User: The target is a bacterial HepT-like domain-containing protein: MDNKLEAKIANEVSRIDKLLNDSGLLFEVCAAREPDFIEISAAALTLHSFYNGLENIILLIVKNIDGAVEQDSQWHKFLFEQAFKANAKRTALFRADLKEALESYLYFRHFVRHSYGSELDWDRLRPLVEKIREVWDATKADLNNFRQNN
The starting design is a 68-residue minibinder: MSEEEFEELVKEIKELIESGDFEALREKFKQNGLAFVVALLRALDEQPGMSADEEFEFLEKWLKVISQ

In silico complex, binder last:
Amino acid sequence: MDNKLEAKIANEVSRIDKLLNDSGLLFEVCAAREPDFIEISAAALTLHSFYNGLENIILLIVKNIDGAVEQDSQWHKFLFEQAFKANAKRTALFRADLKEALESYLYFRHFVRHSYGSELDWDRLRPLVEKIREVWDATKADLNNFRQNN
Amino acid sequence: MSEEEFEELVKEIKELIESGDFEALREKFKQNGLAFVVALLRALDEQPGMSADEEFEFLEKWLKVISQ
């Protein structure tokens, strides 16, 4: 993997690390009690930014190693699926046992794309918020293995 | 809120993001509740040329605005 691509991936990882570190107090509040209106807003923004940051990493890898990605209506799902597949040019980015957890964040993005706002509530956000640090730590470890071996 | 009303809210939010009018964004948040949050996320997703860095910077500023 060339130095320019590696630097872009490292920058994206750093931004996700910062996002989650800066959200630490929010996560403490959410663990201690049901969050209020403003806290739910902040949680939703954090979840959205987390998946978008991760998707940017996947896009960087797929675009620069596999080739051009067409941005049709299914490209978000296409990129997500590619993260779990090897091909002649590279290994899979992530282990299969992360797929279900990461897919729940993609489903939240899908919800945002197709919702008219009336369905957002804490019950939808809670499992995503509760698992996000564990999920990111596991995802980052797999990404680091990928970066060392490709 | 109707589909048409929601799409108009998204459009208005995009304009406010572009102009950097956080006070007007806060007023829309007060008026629309959690529907505003979904519309805001939609608007950020649909901003042409917005980088992940720019989204993170927006989030930091917005969280300050709504936490005063």
């Amino acid at each position: 993997m060339d130095n320019k691509l590696e630097a872009k991936i490292a920058n994206e990882v750093s931004r996700i690390d910062k996002l989650l570190n800066d959200s630490g107090l929010l996560f403490e509040v959410c663990a201690a009690r049901e969050p209020d209106f403003i806290e739910i807003s902040a949680a939703a923004l954090t979840l959205h930014s987390f998946y978008n940051g991760l998707e940017n990493i996947i896009l960087l890898i797929v675009k620069n190693i596999d080739g051009a990605v067409e941005q049709d209506s299914q490209w978000h799902k296409f990129l997500f699926e590619q993260a779990f597949k090897a091909n002649a040019k590279r290994t899979a980015l992530f282990r299969a046992d992360l797929k279900e957890a990461l897919e729940s964040y993609l489903y939240f993005r899908h919800f945002v794309r197709h919702s008219y706002g009336s369905e957002l509530d804490w019950d939808r956000l809670r499992p995503l918020v509760e698992k996000i640090r564990e999920v990111w730590d596991a995802t980052k470890a797999d990404l680091n293995n990928f970066r060392q071996n490709n | 809120m109707s589909e048409e009303e929601f799409e108009e809210l998204v459009k208005e939010i995009k304009e406010l993001i572009e102009s950097g009018d956080f006070e007007a964004l806060r007023e829309k948040f007060k008026q629309n509740g959690l529907a505003f949050v979904v519309a805001l996320l939609r608007a950020l997703d649909e901003q042409p040329g917005m980088s992940a860095d720019e989204e993170f910077e927006f989030l930091e500023k917005w969280l300050k605005v709504i936490s005063q």
Where do they meet?

Expert: Binder helices 3 and 4 lie against the target's helical face around L45 and H48, with R15 toward one edge and the S115 to L120 loop at another. All structures and binding effects here are computed, not measured. Each trial modifies the best design so far, called the reference.

User: Are A35->S, F56->E and I66->A likely to harm binding?

Expert: Yes, likely harmful. Binder F56 packs against target R15, L19 and S49, whereas E56 offers only a salt bridge to R15. A66 scarcely reaches target I38. S35's new hydrogen bond to the target G117 backbone apparently cannot compensate.

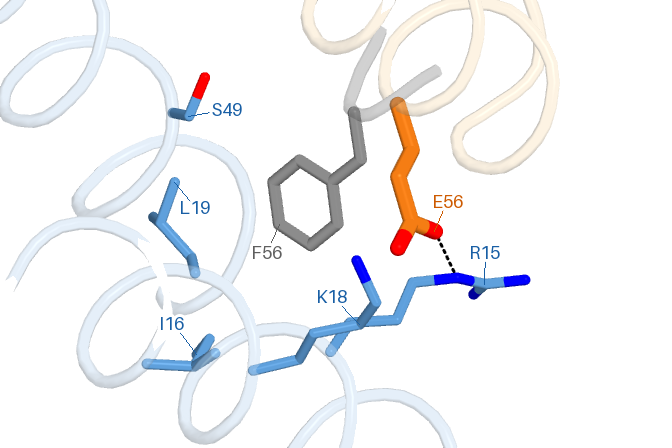
F56->E near target R15, L19 and S49, with the old side chain gray, the new orange and target residues blue. Here and below, any dashes link polar atoms that lie close in one sampled model; only those that persist from model to model count as bonds in the text.

User: Do L41->T and A52->Q make the binder stickier?

Expert: No, less sticky in the prediction. The shorter, polar T41 keeps target H48 and V112 but loses A44, L45 and F108, a largely hydrophobic patch. Q52, like the alanine, only grazes the target.

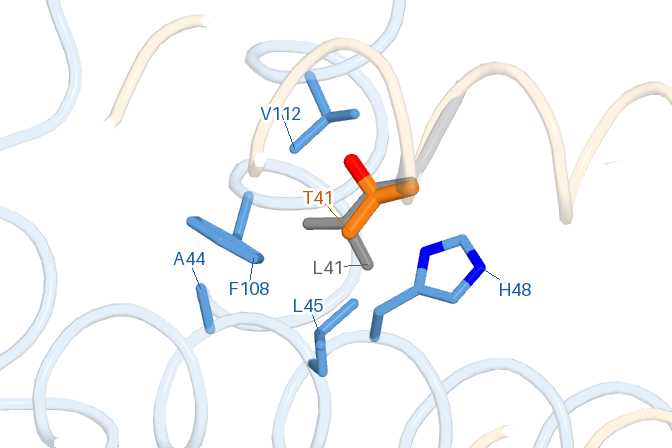
L41->T near target A44, L45, H48, F108 and V112.

User: After F6->Y, A35->T and L63->K, does binding go down?

Expert: No, predicted binding rises sharply, making this the reference. Binder Y6 and T35 both now pack against target G117, whose lack of a side chain allows close approach. K63 trades target A42 for L45, and its amine hydrogen-bonds to T46. The credit cannot be divided among the swaps.

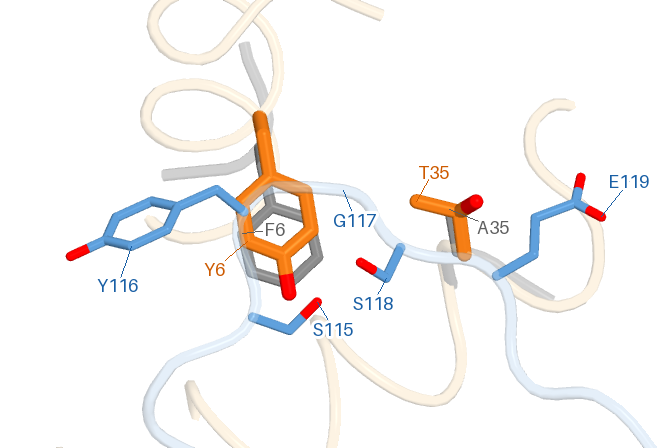
F6->Y and A35->T near target S115 to E119.

User: Are E3->Y, L41->I and L59->E likely to be harmful?

Expert: Yes, likely very harmful. Binder Y3 still meets target Y116, I41 adds A44, and E59 hydrogen-bonds to H48 and S49. However, binder E55 loses its bond to target H48, and binder D45 its backbone hydrogen bond with target R113. The contacts do not clearly explain so large a drop.

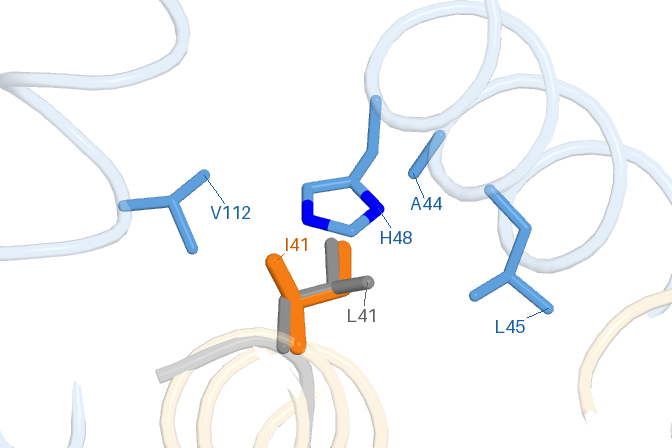
L41->I near target A44, L45, H48 and V112.

User: Do E3->F, E55->H, K63->V and I66->Y make it stickier?

Expert: No, it is predicted to be far less sticky, with no reliable placement on the target. The swaps remove binder E55, which bonds to target H48 and N52, and K63, which bonds to target T46. The new contacts are unknown.

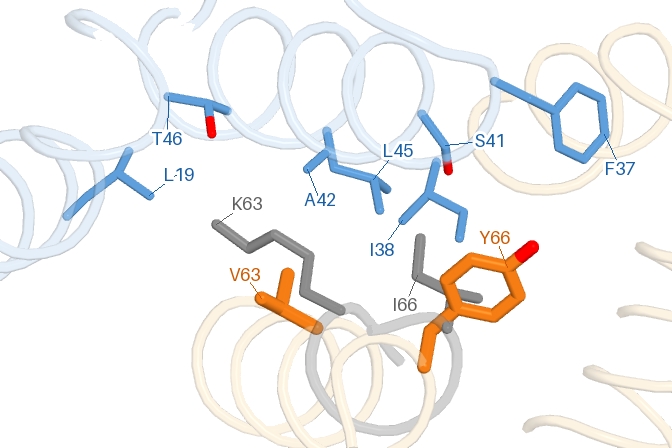
K63->V and I66->Y with target I38, A42, L45 and T46.

User: Does binding fall after E46->I, A52->G, F56->K and K63->A?

Expert: Yes, it falls steeply in the model. Binder I46, G52 and A63 make no lasting contact, so the bond to target T46 disappears. K56 loses target L19 and S49 and puts a positive charge beside R15. Glycine may also loosen the helix.

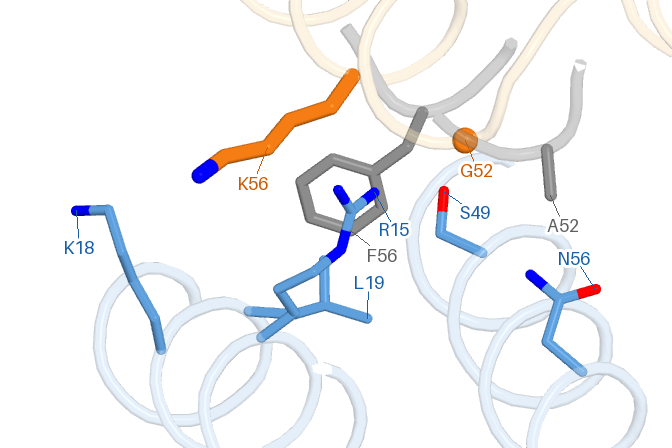
F56->K and A52->G near target R15, L19, S49 and N56.

User: Would E3->Y, R42->M, D53->N and K63->Y hurt?

Expert: Yes, probably badly. Binder Y3 and M42 keep their partners, but neutral N53 reduces the salt bridge with target R15 to a hydrogen bond and packing. Y63 leaves target L45 and T46 for A42. Either loss could contribute.

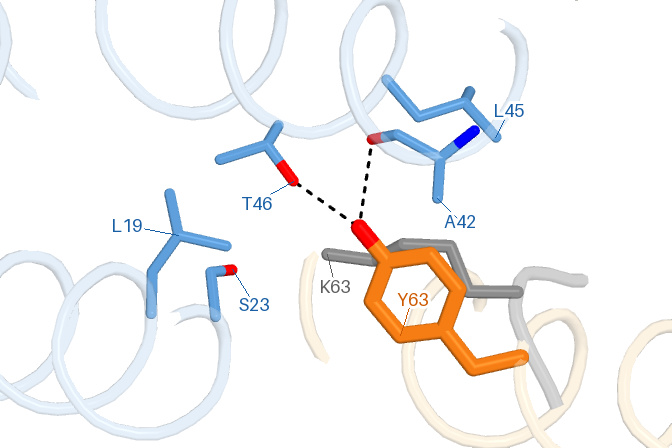
K63->Y near target A42, L45 and T46.

User: Is it stickier with D45->E, A52->V, E55->P and L59->F?

Expert: No, it is expected to be much less sticky, and no convincing complex emerges. In the reference, binder D45 engages target H48, R109 and R113. A longer side chain might disturb that fit, and proline could distort helix 4.

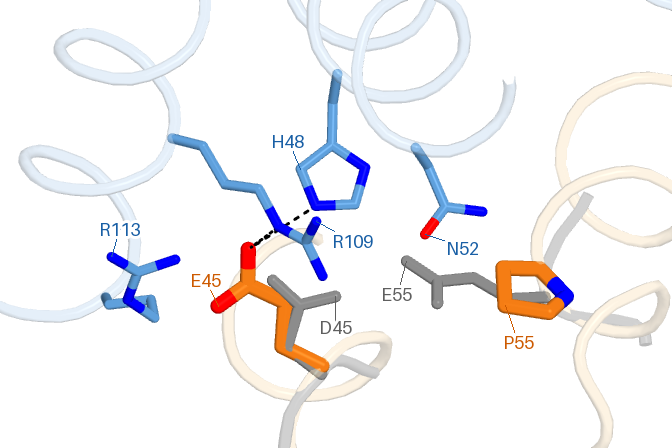
D45->E and E55->P with target H48, N52, R109 and R113.

User: After L34->Y, L41->I and R42->F, does binding go down?

Expert: Yes, predicted binding drops greatly. Each new side chain keeps its predecessor's partners, but binder Y6 and T35 lose target G117, and D45 loses its backbone bond with target R113. The bulky rings may shift the binder's seating.

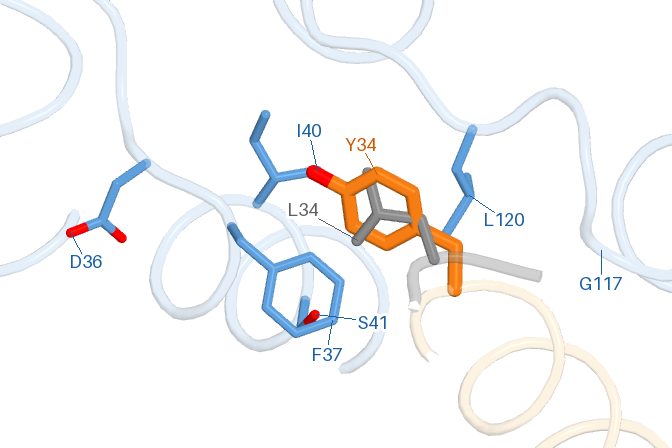
L34->Y near target F37, I40 and L120.

User: Are F56->M and L59->F likely to harm binding?

Expert: Yes, likely severely. Binder F59 gains packing on target L45 and S49, but M56 gives up L19 and S49, retaining just R15. Binder D45 also loses its packing and backbone bond with target R113.

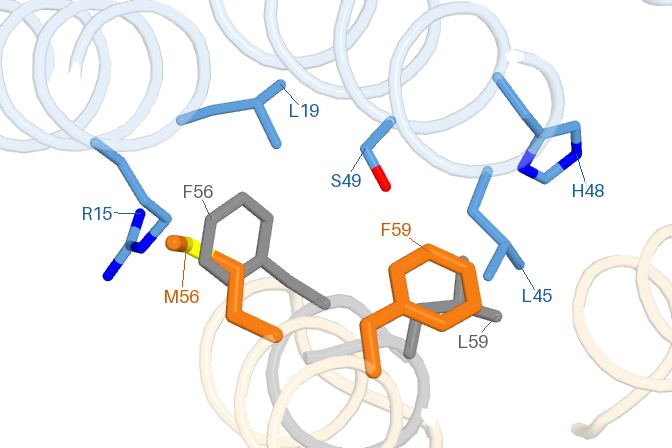
L59->F and F56->M near target R15, L19, L45 and S49.

User: Do T35->W and L41->M make it stickier?

Expert: No, far less sticky, by prediction. Binder W35 spreads over target Y116 to E119, and M41 adds A44 and F108. Yet binder Y6 loses target G117, and E55 loses target H48. Wider contact may come at the neighbors' expense.

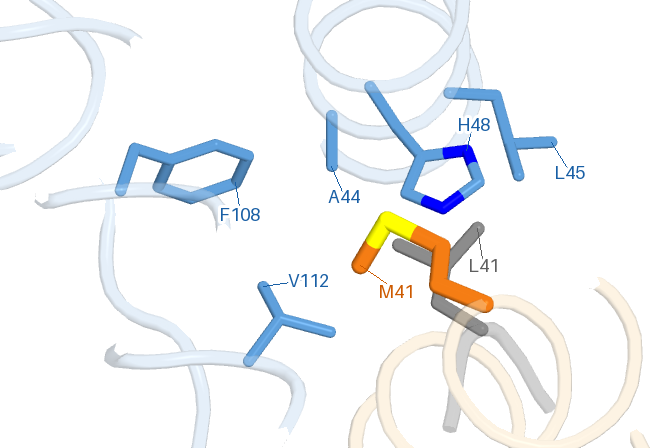
L41->M near target A44, L45, H48, F108 and V112.

User: Does binding drop after Y6->L and K63->Y?

Expert: Yes, the model shows a large drop. Binder L6 keeps target Y116 but loses S115 and G117. Y63 retains target L45 and T46 and adds A42, which points toward the lost ring at binder position 6, though neither swap is tested alone.

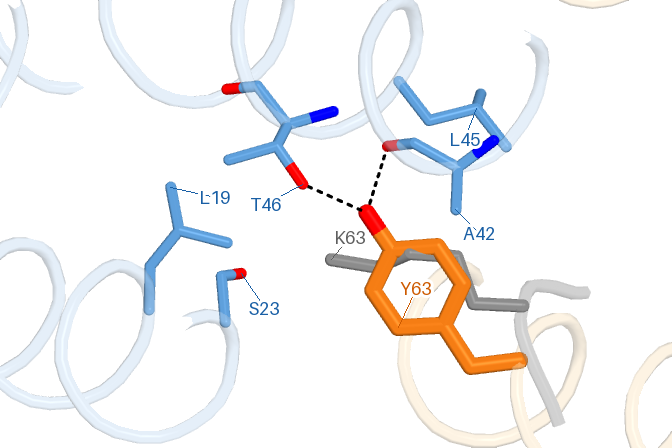
K63->Y beside target A42, L45 and T46.

User: Are E55->I and L59->I likely to be harmful?

Expert: No, likely beneficial, and this becomes the reference. Binder I59 packs on target L45, which the leucine only brushed, plausibly a better hydrophobic fit. I55 gives up the bonds to target H48 and N52, and binder D45 loses its backbone bond with target R113, so those bonds appear dispensable.

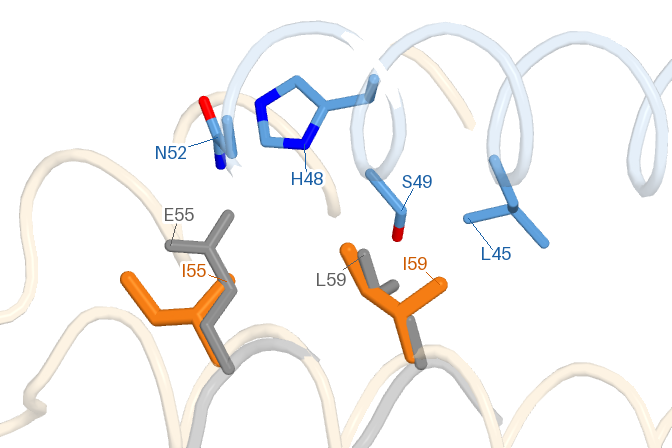
L59->I and E55->I near target L45, H48 and N52.

User: Do F29->M, L41->V and I59->E make it stickier?

Expert: No, about equally sticky in the prediction, so the reference stays. Binder M29 loses target I38 and S41, and V41 loses L45. E59 keeps target L45 and hydrogen-bonds to H48 and S49, perhaps offsetting the lost packing.

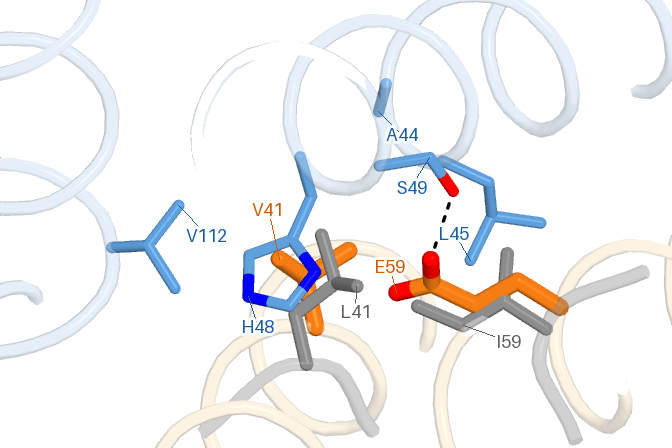
L41->V and I59->E near target L45, H48, S49 and V112.

User: After T35->V, R42->K and K63->E, does binding go down?

Expert: Yes, computed binding falls a long way. Binder V35 adds target E119, and K42 bonds to the R113 backbone. But the shorter, acidic E63 loses lysine's packing on target L45 and bond to T46, a plausible cause.

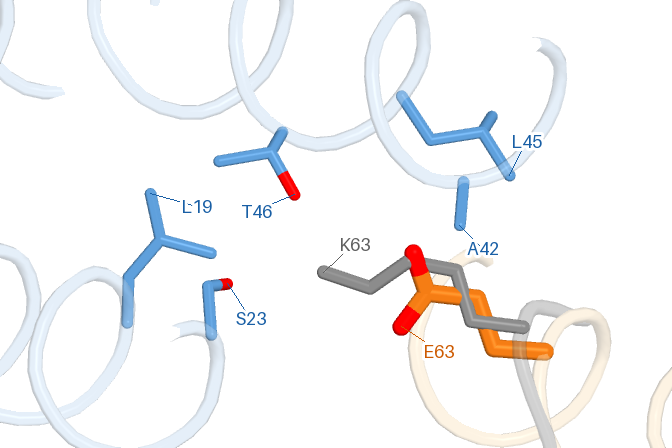
K63->E near target A42, L45 and T46.

User: Would E7->L, T35->N, K63->T and I66->V harm binding?

Expert: Yes, likely greatly. The replaced residues touch target Y116, G117, L45, T46 and I38. The variant has no dependable binding position, so contacts cannot show which swap matters.

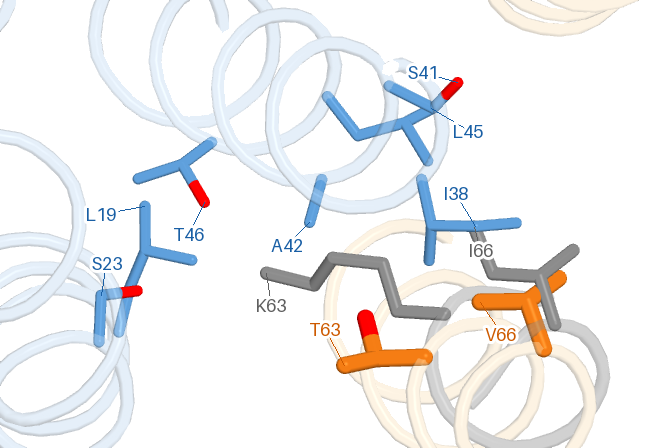
K63->T and I66->V with target I38, L45 and T46.

User: Do L34->T, V38->L, F56->N and E57->D make it stickier?

Expert: Yes, it is predicted to be stickier and becomes the reference. Binder L38 extends beyond target L120 to F111, V112, S118 and E119. T34 sheds some packing but hydrogen-bonds to the target L120 backbone. N56 trades packing on target R15 and L19 for hydrogen bonds to S49 and N52, while D57 adds a salt bridge to R15. These contacts seem complementary, though none is isolated.

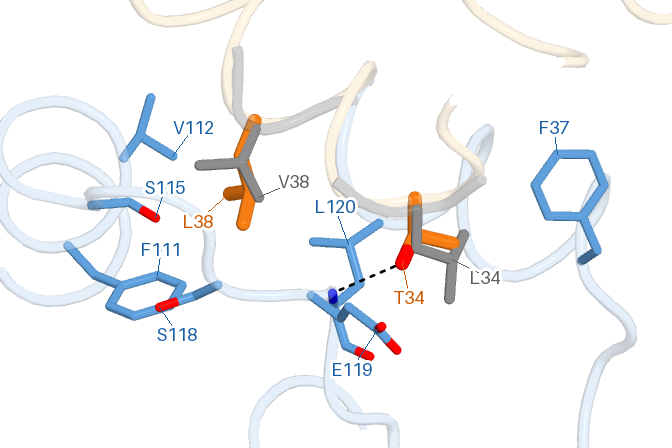
V38->L and L34->T near target F37, F111, V112 and L120.

User: Which design is best overall?

Expert: That last one, predicted with a confident interface to bind far better than the start. It carries F6->Y, L34->T, A35->T, V38->L, E55->I, F56->N, E57->D, L59->I and L63->K.
Its sequence is: MSEEEYEELVKEIKELIESGDFEALREKFKQNGTTFVLALLRALDEQPGMSADEINDFIEKWKKVISQ

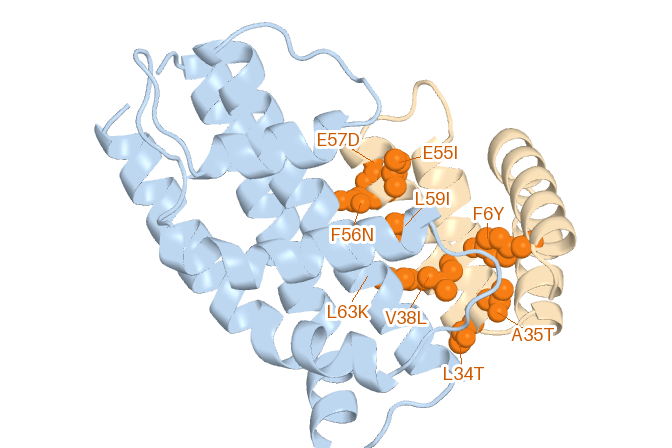
The final complex, target pale blue and binder pale orange, with changed side chains as orange spheres.

User: What does this target want from a binder?

Expert: The predictions favor a hydrophobic center: binder F29 on target F37 and I38, V37 and I59 on L45, and L38 and L41 on V112. Along the target loop, they favor an aromatic at binder position 6 and small hydroxyl side chains at 34 and 35 that bond to its backbone.

Around that center, they favor matched polar groups: acidic binder D45 facing target R109 and R113, D53 and D57 facing R15, and N56 bonding to S49 and N52. Binder K63 supplies both packing on target L45 and a bond to T46.

They disfavor replacing K63, bulky rings at binder 34, 35 or 59, proline or glycine in helix 4, and E, K or M at 56. Since swaps always come in groups, these are tendencies, and extra contacts alone do not ensure better predicted binding.